The target was dihydroneopterin aldolase from Alphaproteobacteria, with the sequence: MNGITSYGNALCNLEDAQNYLRVRLLNVTVDCSVGIHPWEQFPERPNRLAVNVDMYCKGYADASGFEGGGIVDYDPIRSFILSWNKRPHTPYLETLAEALIVECFRDARVDAVCVSILKPGIFNETAGAGIEIFRKRS

The starting design was a helical minibinder of 85 residues, with the sequence: GLEEEVKEVEKEIKALYIYLQRVEKLIKDPKVSEEDKNTAKNVKRDTKEDLNVLFDLYDELAGKGGKDGSEVAKIFRKYRKYINQ

This is the structural model for those sequences.
């Protein structure tokens, strides 16, 4: 296995044998008003989300970076996720994930994105429930 | 420090007490589905457990700070009695 594991292959089944750069944010936590249940709308106890982002870039040339210079910057993506703490209530995690995917694609060098969002502690017997979306640039 | 820790626990207790009352209102609301009411009862139980842990922590911290006779401590003892009756 190259740098794409069986787990990663399911997430990044784009093109065989291509070099890539993966820019990652792992376990960004944010308190967010999200969920379909009535008690999830109460502001006193928002859901604490755990968010992961992978941005895949095929145009990374070498240690000099991208042709034309610069880097794919994860800081604006981190700030975008953290801004969710002030967002009005939304029922679906998919809405947040889609908005995050759009934000990631604002950098033209990002060719694919994988976003995962977990709602921990939603049920007594689980570690959490959540979603993962893989999206290629169309 | 200790004073900041006490204030953070006070803030969390106050928030969860309000939250618990909102959850209790859902359980009694005839417009809420039976399935949601049953799940909300679990939310109520878990919130009570979290509050009782926070009350224990508050008692420890307030005792260290000499605040166990304060007005806030008295109010929290009333809250604790109410939710555990």
């Amino acid at each position: 296995m190259n740098g794409i594991t069986s787990y990663g292959n399911a997430l990044c089944n784009l093109e065989d044998a291509q070099n890539y750069l993966r820019v990652r944010l792992l376990n960004v936590t944010v308190d967010c008003s999200v969920g379909i249940h009535p008690w999830e709308q109460f502001p006193e106890r928002p859901n604490r989300l755990a968010v992961n982002v992978d941005m895949y870039c095929k145009g990374y040339a070498d240690a000099s970076g991208f042709e034309g210079g610069g880097i794919v910057d994860y800081d604006p993506i981190r700030s975008f996720i953290l801004s969710w703490n002030k967002r009005p209530h939304t029922p679906y995690l998919e809405t947040l994930a889609e908005a995050l995917i759009v934000e990631c694609f604002r950098d033209a060098r990002v060719d694919a994105v994988c976003v995962s969002i977990l709602k921990p502690g939603i049920f007594n017997e689980t570690a959490g429930a959540g979603i993962e979306i893989f999206r290629k640039r169309s | 420090g200790l004073e900041e820790e006490v204030k953070e626990v006070e803030k969390e207790i106050k928030a969860l007490y309000i939250y618990l009352q909102r959850v209790e209102k859902l359980i009694k609301d005839p417009k809420v589905s039976e399935e949601d009411k049953n799940t909300a009862k679990n939310v109520k139980r878990d919130t009570k457990e979290d509050l009782n842990v926070l009350f224990d922590l508050y008692d420890e911290l307030a005792g260290k700070g000499g605040k166990d006779g304060s007005e806030v401590a008295k109010i929290f003892r009333k809250y604790r009695k109410y939710i555990n009756q």

The site lay mainly along target residues Ile36 to Arg45, a stretch of loop interrupted by a short helical turn, with Phe123 and Asn124 nearby. It offered the rings of Pro38, Trp39 and Phe42 alongside the opposite charges of Glu44 and Arg45. The binder's first helix lay chiefly against Phe42, Glu44 and Arg45, and its second against Trp39 and Arg45. All structures and outcomes described here were computed, and none came from measurement.

The first mutant combined R22K and L26Q, and according to the structural model, it greatly decreased binding to the target. In the binder's first helix, Arg22 had rested on target Phe42 and formed a salt bridge with Glu44, while Leu26 had nestled against Pro38, Trp39 and Phe42. The mutant could not be placed reliably on the target. Lysine preserved the charge, whereas glutamine brought a polar amide to a nonpolar patch, making L26Q the likelier cause, although the pair did not separate the effects.

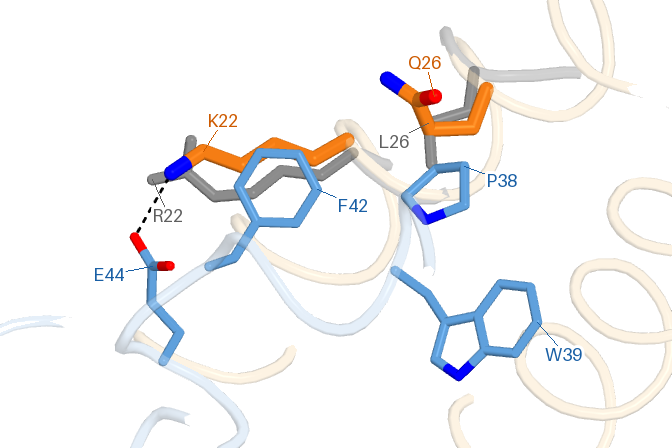
R22K and L26Q beside target Pro38, Trp39, Phe42 and Glu44, with old side chains in gray, new ones in orange and target residues in blue. These views use one predicted model apiece and draw its polar contacts as dashes; some don't hold up in repeat predictions, and the text doesn't count them.

With Y19K and T47I, predicted engagement of the target waned sharply. Binder Tyr19 had lain across target Phe42, Glu44 and Arg45, and Thr47, in the second helix, had hydrogen-bonded to that arginine. No dependable arrangement of the complex emerged. Plausibly, lysine replaced a broad ring with a charge that repelled Arg45, while isoleucine lacked the hydroxyl for a hydrogen bond.

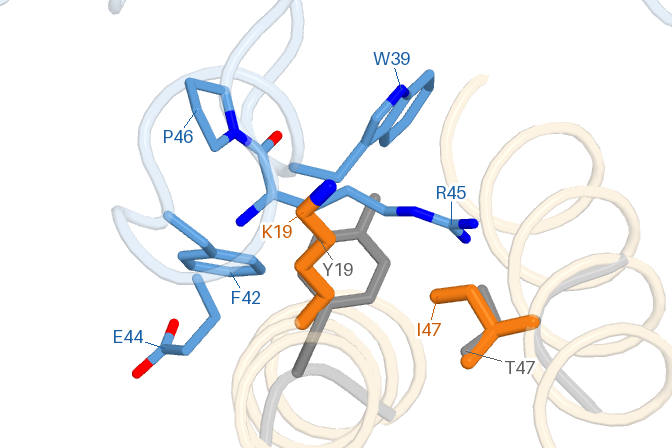
Y19K and T47I, laid onto the earlier design's pose, near target Trp39, Phe42, Glu44 and Arg45.

The next mutant carried R22L and T39S, and its modelled affinity seemed far lower than that of the best design so far. Its position on the target was uncertain. Leucine could not reproduce the salt bridge from binder Arg22 to target Glu44, and serine lacked the methyl group of binder Thr39, which had leaned on target Trp39. Either loss might have mattered.

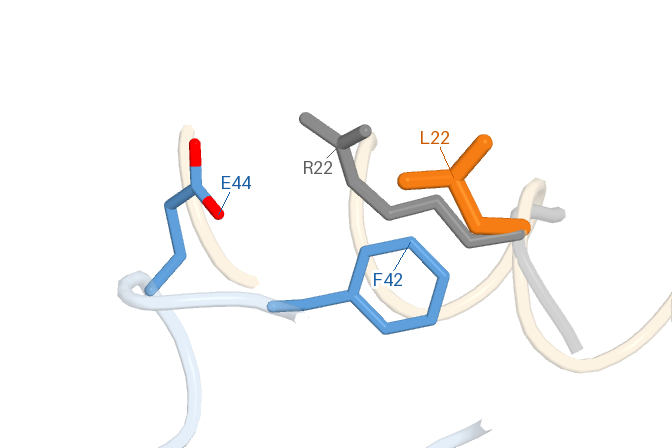
R22L beside target Phe42 and Glu44.

In predicted binding, the mutant with A15Q, Y19F and A40W was severely impaired. Binder Ala15 had sat against target Glu44, and Ala40 against Trp39. Phenylalanine kept the ring at binder position 19 and removed only its hydroxyl, whereas both alanines gave way to much larger side chains. Crowding was therefore a reasonable suspicion, but there was no trustworthy structure in which to check it.

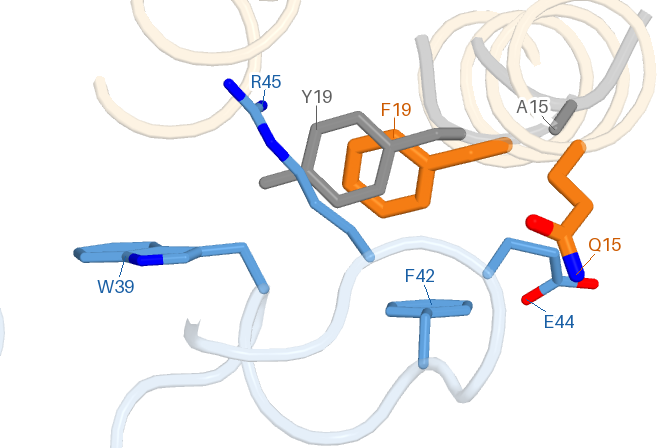
Y19F and A15Q near target Trp39, Phe42, Glu44 and Arg45.

According to the structural model, L16E, R22Y and N42D together decreased binding. Binder Leu16 had touched target Arg45, Arg22 had paired with Glu44, and Asn42 had only grazed Asn124. The new contacts could not be assigned with confidence. Removing a positive charge and adding two negative ones may have made the binder a poorer partner for Glu44, though no single edit could be blamed.

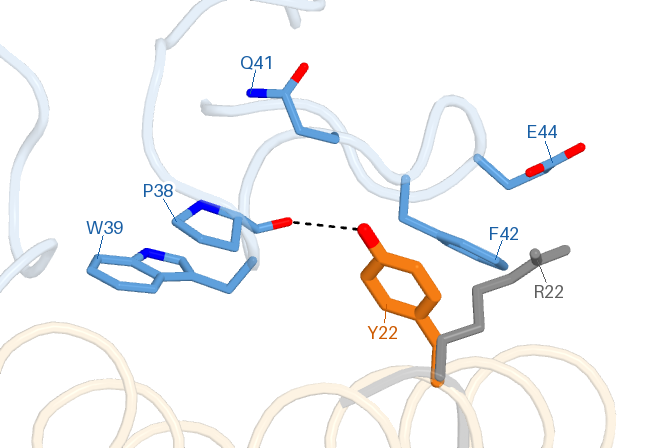
R22Y among target Pro38, Trp39, Gln41, Phe42 and Glu44.

Computed engagement of the target waned with D46E and D50E, which lengthened two acidic side chains in the second helix. Binder Glu50 retained the salt bridge to target Arg45, but Glu46 gave up the marginal contact that Asp46 had made with Asn124. In the first helix, Tyr19 lost touch with target Glu44, and Val23 with Phe42. The extra length may have shifted the fit even though the charges were conserved.

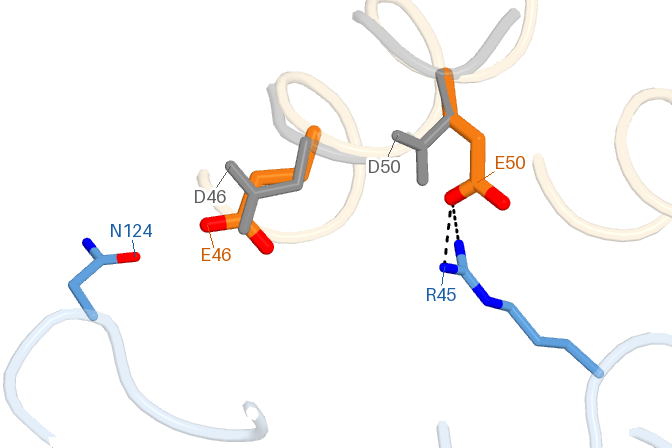
D50E and D46E with target Arg45 and Asn124.

For D36T with D50Q, predicted affinity appeared about the same as that of the best design so far. Binder position 36 moved its contact from target Trp39 to Pro38, and Gln50 replaced the salt bridge to Arg45 with a hydrogen bond. Binder Ala15 and Tyr19 both lost contact with Glu44. A neutral polar partner for Arg45 thus seemed tolerable in this combination, but the edits were not retained.

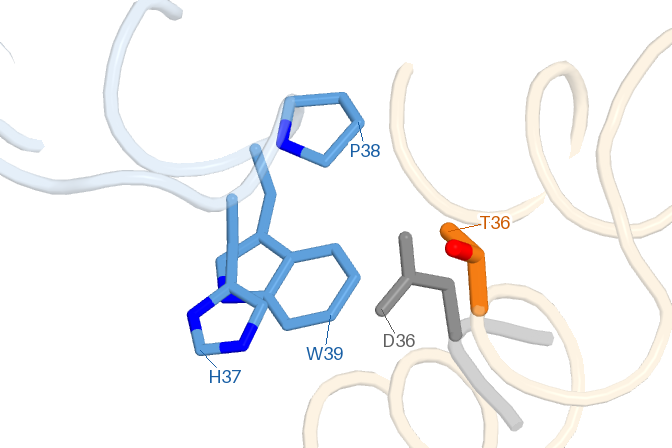
D36T beside target His37, Pro38 and Trp39.

In terms of binding, the mutant bearing Y19Q and V43E was predicted to be greatly impaired. It removed the binder ring that had covered target Phe42 and Arg45, and put a carboxylate where binder Val43 had met Trp39. No convincing complex was obtained. Lost nonpolar surface and the cost of burying a charge were both plausible explanations.

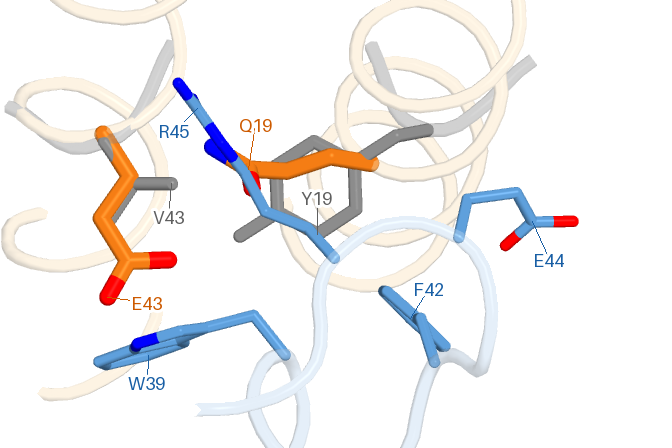
Y19Q and V43E, superimposed on the earlier design's pose, near target Trp39, Phe42, Glu44 and Arg45.

The structural model indicated that D36Y with T39M increased binding. In the binder's second helix, Asp36 and Thr39 had each contacted only target Trp39. Tyr36 now reached His37 and Pro38 as well, while Met39 lay against His37, Trp39 and Phe123. An aromatic ring and a flexible nonpolar chain presumably covered this ring-rich surface better than short polar groups had. Their separate shares were unknown, and both edits were carried forward in the best design so far.

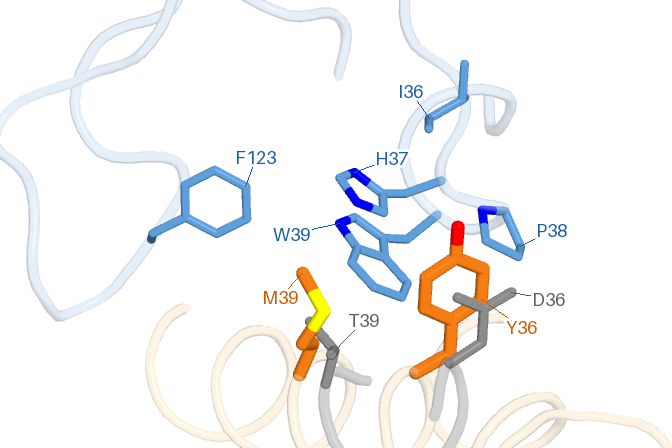
D36Y and T39M among target Ile36, His37, Pro38, Trp39 and Phe123.

When Y19M and M39F were made on that background, modelled engagement waned steeply. Methionine removed the flat ring facing target Phe42, Glu44 and Arg45, while phenylalanine put a rigid ring where binder Met39 had fitted among His37, Trp39 and Phe123. The mutant had no well-defined placement. The result suggested that nonpolar character was insufficient without a suitable shape at one or both positions.

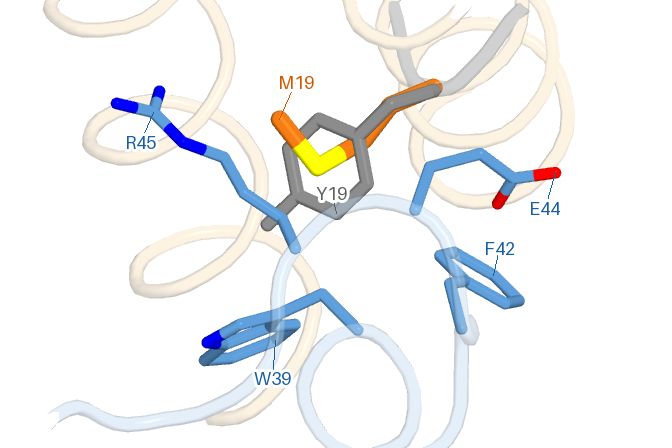
Y19M, laid onto the earlier design's pose, beside target Trp39, Phe42, Glu44 and Arg45.

With I18K and V23W, computed affinity seemed far lower than that of the best design so far. In the first helix, binder Ile18 had rested against target Glu44, and Val23 against Phe42. Lysine might in principle have paired with the glutamate, but tryptophan demanded much more room than valine. Crowding near Phe42 remained a conjecture, since the mutant's bound position was unresolved.

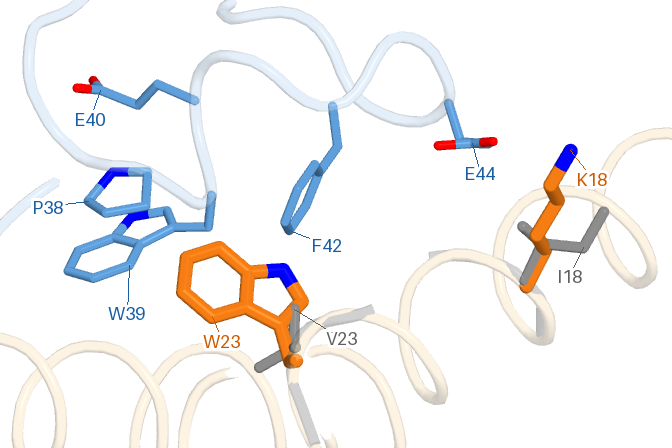
V23W and I18K, overlaid on the earlier design's pose, near target Pro38, Trp39, Glu40, Phe42 and Glu44.

Binding by the mutant with L16M, A40Q and D50A was predicted to be badly impaired. Binder Leu16 and Asp50 had both met target Arg45, and Ala40 had lain against Trp39. Alanine at position 50 could offer neither a salt bridge nor the hydrogen bond seen with glutamine, while Gln40 added polar bulk beside the tryptophan. Without a reliable complex, these possible costs could not be weighed against that of L16M.

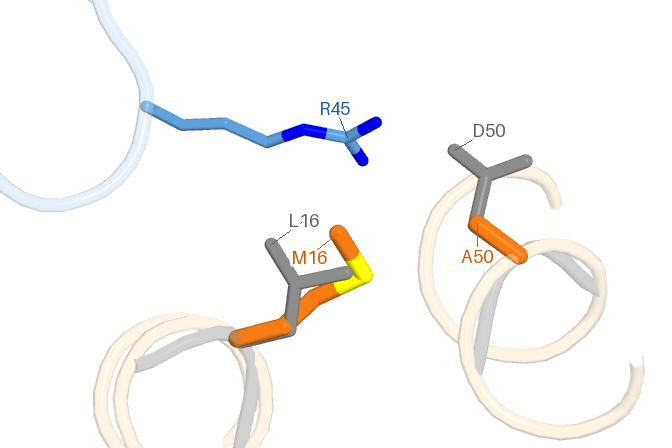
L16M and D50A, placed on the earlier design's pose, with target Arg45.

According to the structural model, V23M with L26F strongly decreased binding. Binder Val23 and Leu26 had shared target Phe42, and the leucine had also touched Pro38 and Trp39. Both replacements were nonpolar but larger, and no secure fit was found. Together with the mutant containing V23W, this hinted that the first helix had little room to spare here.

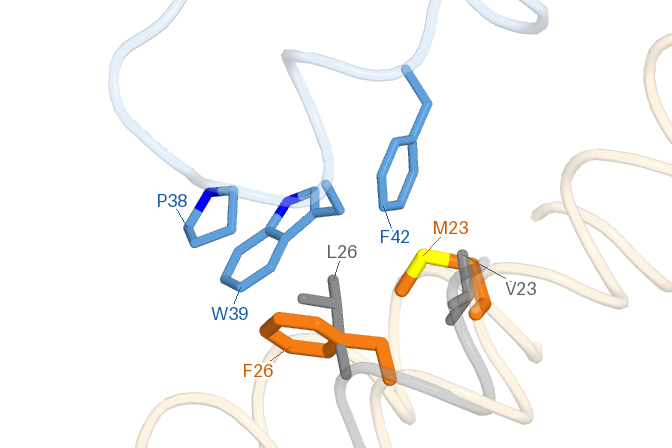
L26F and V23M beside target Pro38, Trp39 and Phe42.

With Y19F, R22K and N42D, predicted engagement of the target intensified. Binder Phe19 kept Phe42 and Arg45 as partners and exchanged Glu44 for Trp39, perhaps because a ring without a hydroxyl settled more readily among the target's aromatics. Lys22 preserved both the Phe42 contact and the salt bridge to Glu44. Asp42 made no lasting contact, and binder Val23 and Tyr36 slipped away from Phe42 and Trp39, respectively.

All three edits were carried forward. Each had appeared earlier in a mutant that fared worse, showing how poorly a combination could report on its individual members.

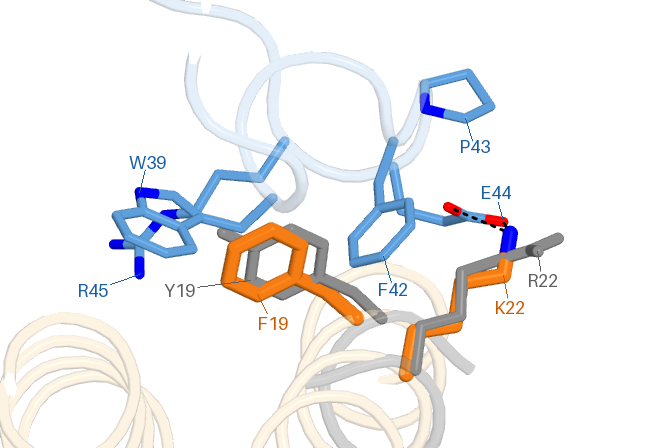
Y19F and R22K among target Trp39, Phe42, Pro43, Glu44 and Arg45.

Adding L16W and D46N gave a modelled affinity that appeared higher than that of the best design so far. Binder Trp16 lay against target Arg45, as leucine had, but offered an aromatic face of the kind that can stabilize a positive charge. Asn46 formed a hydrogen bond to target Asn124, which aspartate had merely brushed, and binder Asp50 added close packing to its salt bridge with Arg45. Either edit could have supplied the gain, and both were kept.

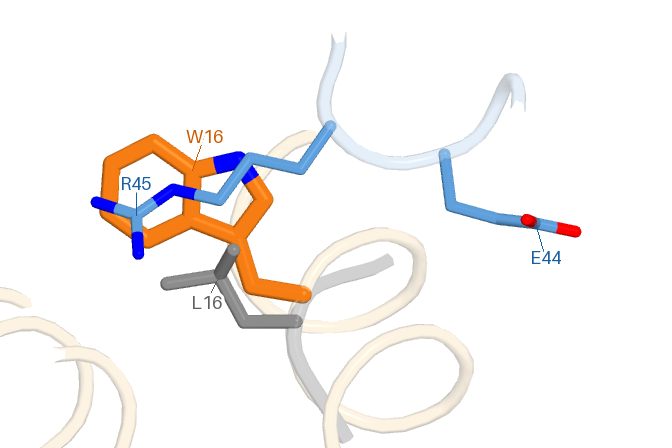
L16W beside target Glu44 and Arg45.

In predicted binding, the mutant with K25G and K81A was essentially unchanged. Binder position 25 lay in the first helix and position 81 in the third, and neither made persistent contact with the target before or after editing. That probably accounted for the indifference, and the edits were not adopted.

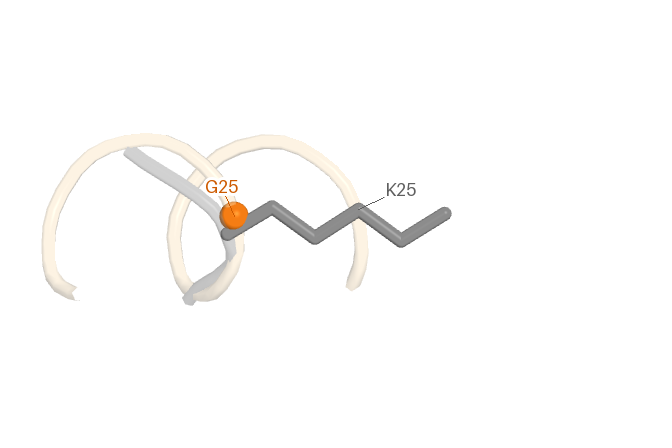
K25G, with no target residue close enough to be drawn.

The best design overall carried L16W, Y19F, R22K, D36Y, T39M, N42D and D46N, and was predicted to bind far better than the starting design. In its confidently modelled interface, binder Val23 again touched target Phe42, while Met39 met His37 and Trp39 but no longer Phe123. Its sequence was: GLEEEVKEVEKEIKAWYIFLQKVEKLIKDPKVSEEYKNMAKDVKRNTKEDLNVLFDLYDELAGKGGKDGSEVAKIFRKYRKYINQ

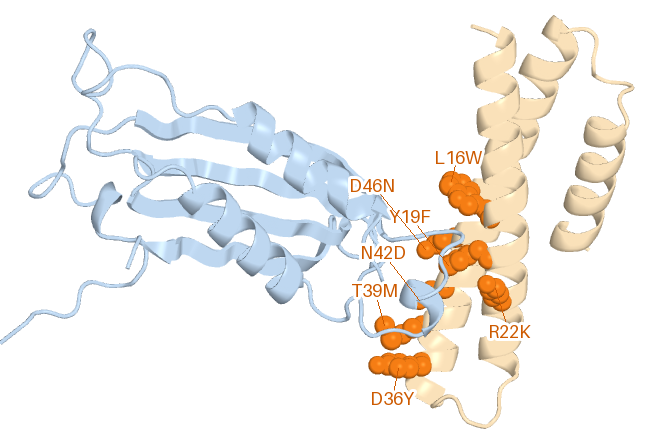
The whole final complex, with the target in pale blue, the binder in pale orange and side chains that differ from the start as orange spheres.

The predictions favored a binder that covered the target's rings with well-fitted, largely nonpolar side chains. These were phenylalanine at binder position 19 against Trp39 and Phe42, and tyrosine at 36 with methionine at 39 over His37 to Trp39. Around them, the favored design met target Glu44 with a positive charge at 22 and Asn124 with an amide at 46. It surrounded target Arg45 with aromatic rings at 16 and 19, a hydroxyl at 47 and aspartate at 50, where glutamine also seemed tolerable.

The predictions disfavored combinations that removed the ring at binder position 19, the positive charge at 22 or a polar partner of target Arg45. They also disfavored added bulk or polarity at binder Ala15, Ile18, Val23, Leu26, Ala40 and Val43. Because every mutant held several edits, these preferences were inferences, but together they pointed to keeping those closely packed side chains compact and nonpolar while extending contact from positions 16, 36, 39 and 46.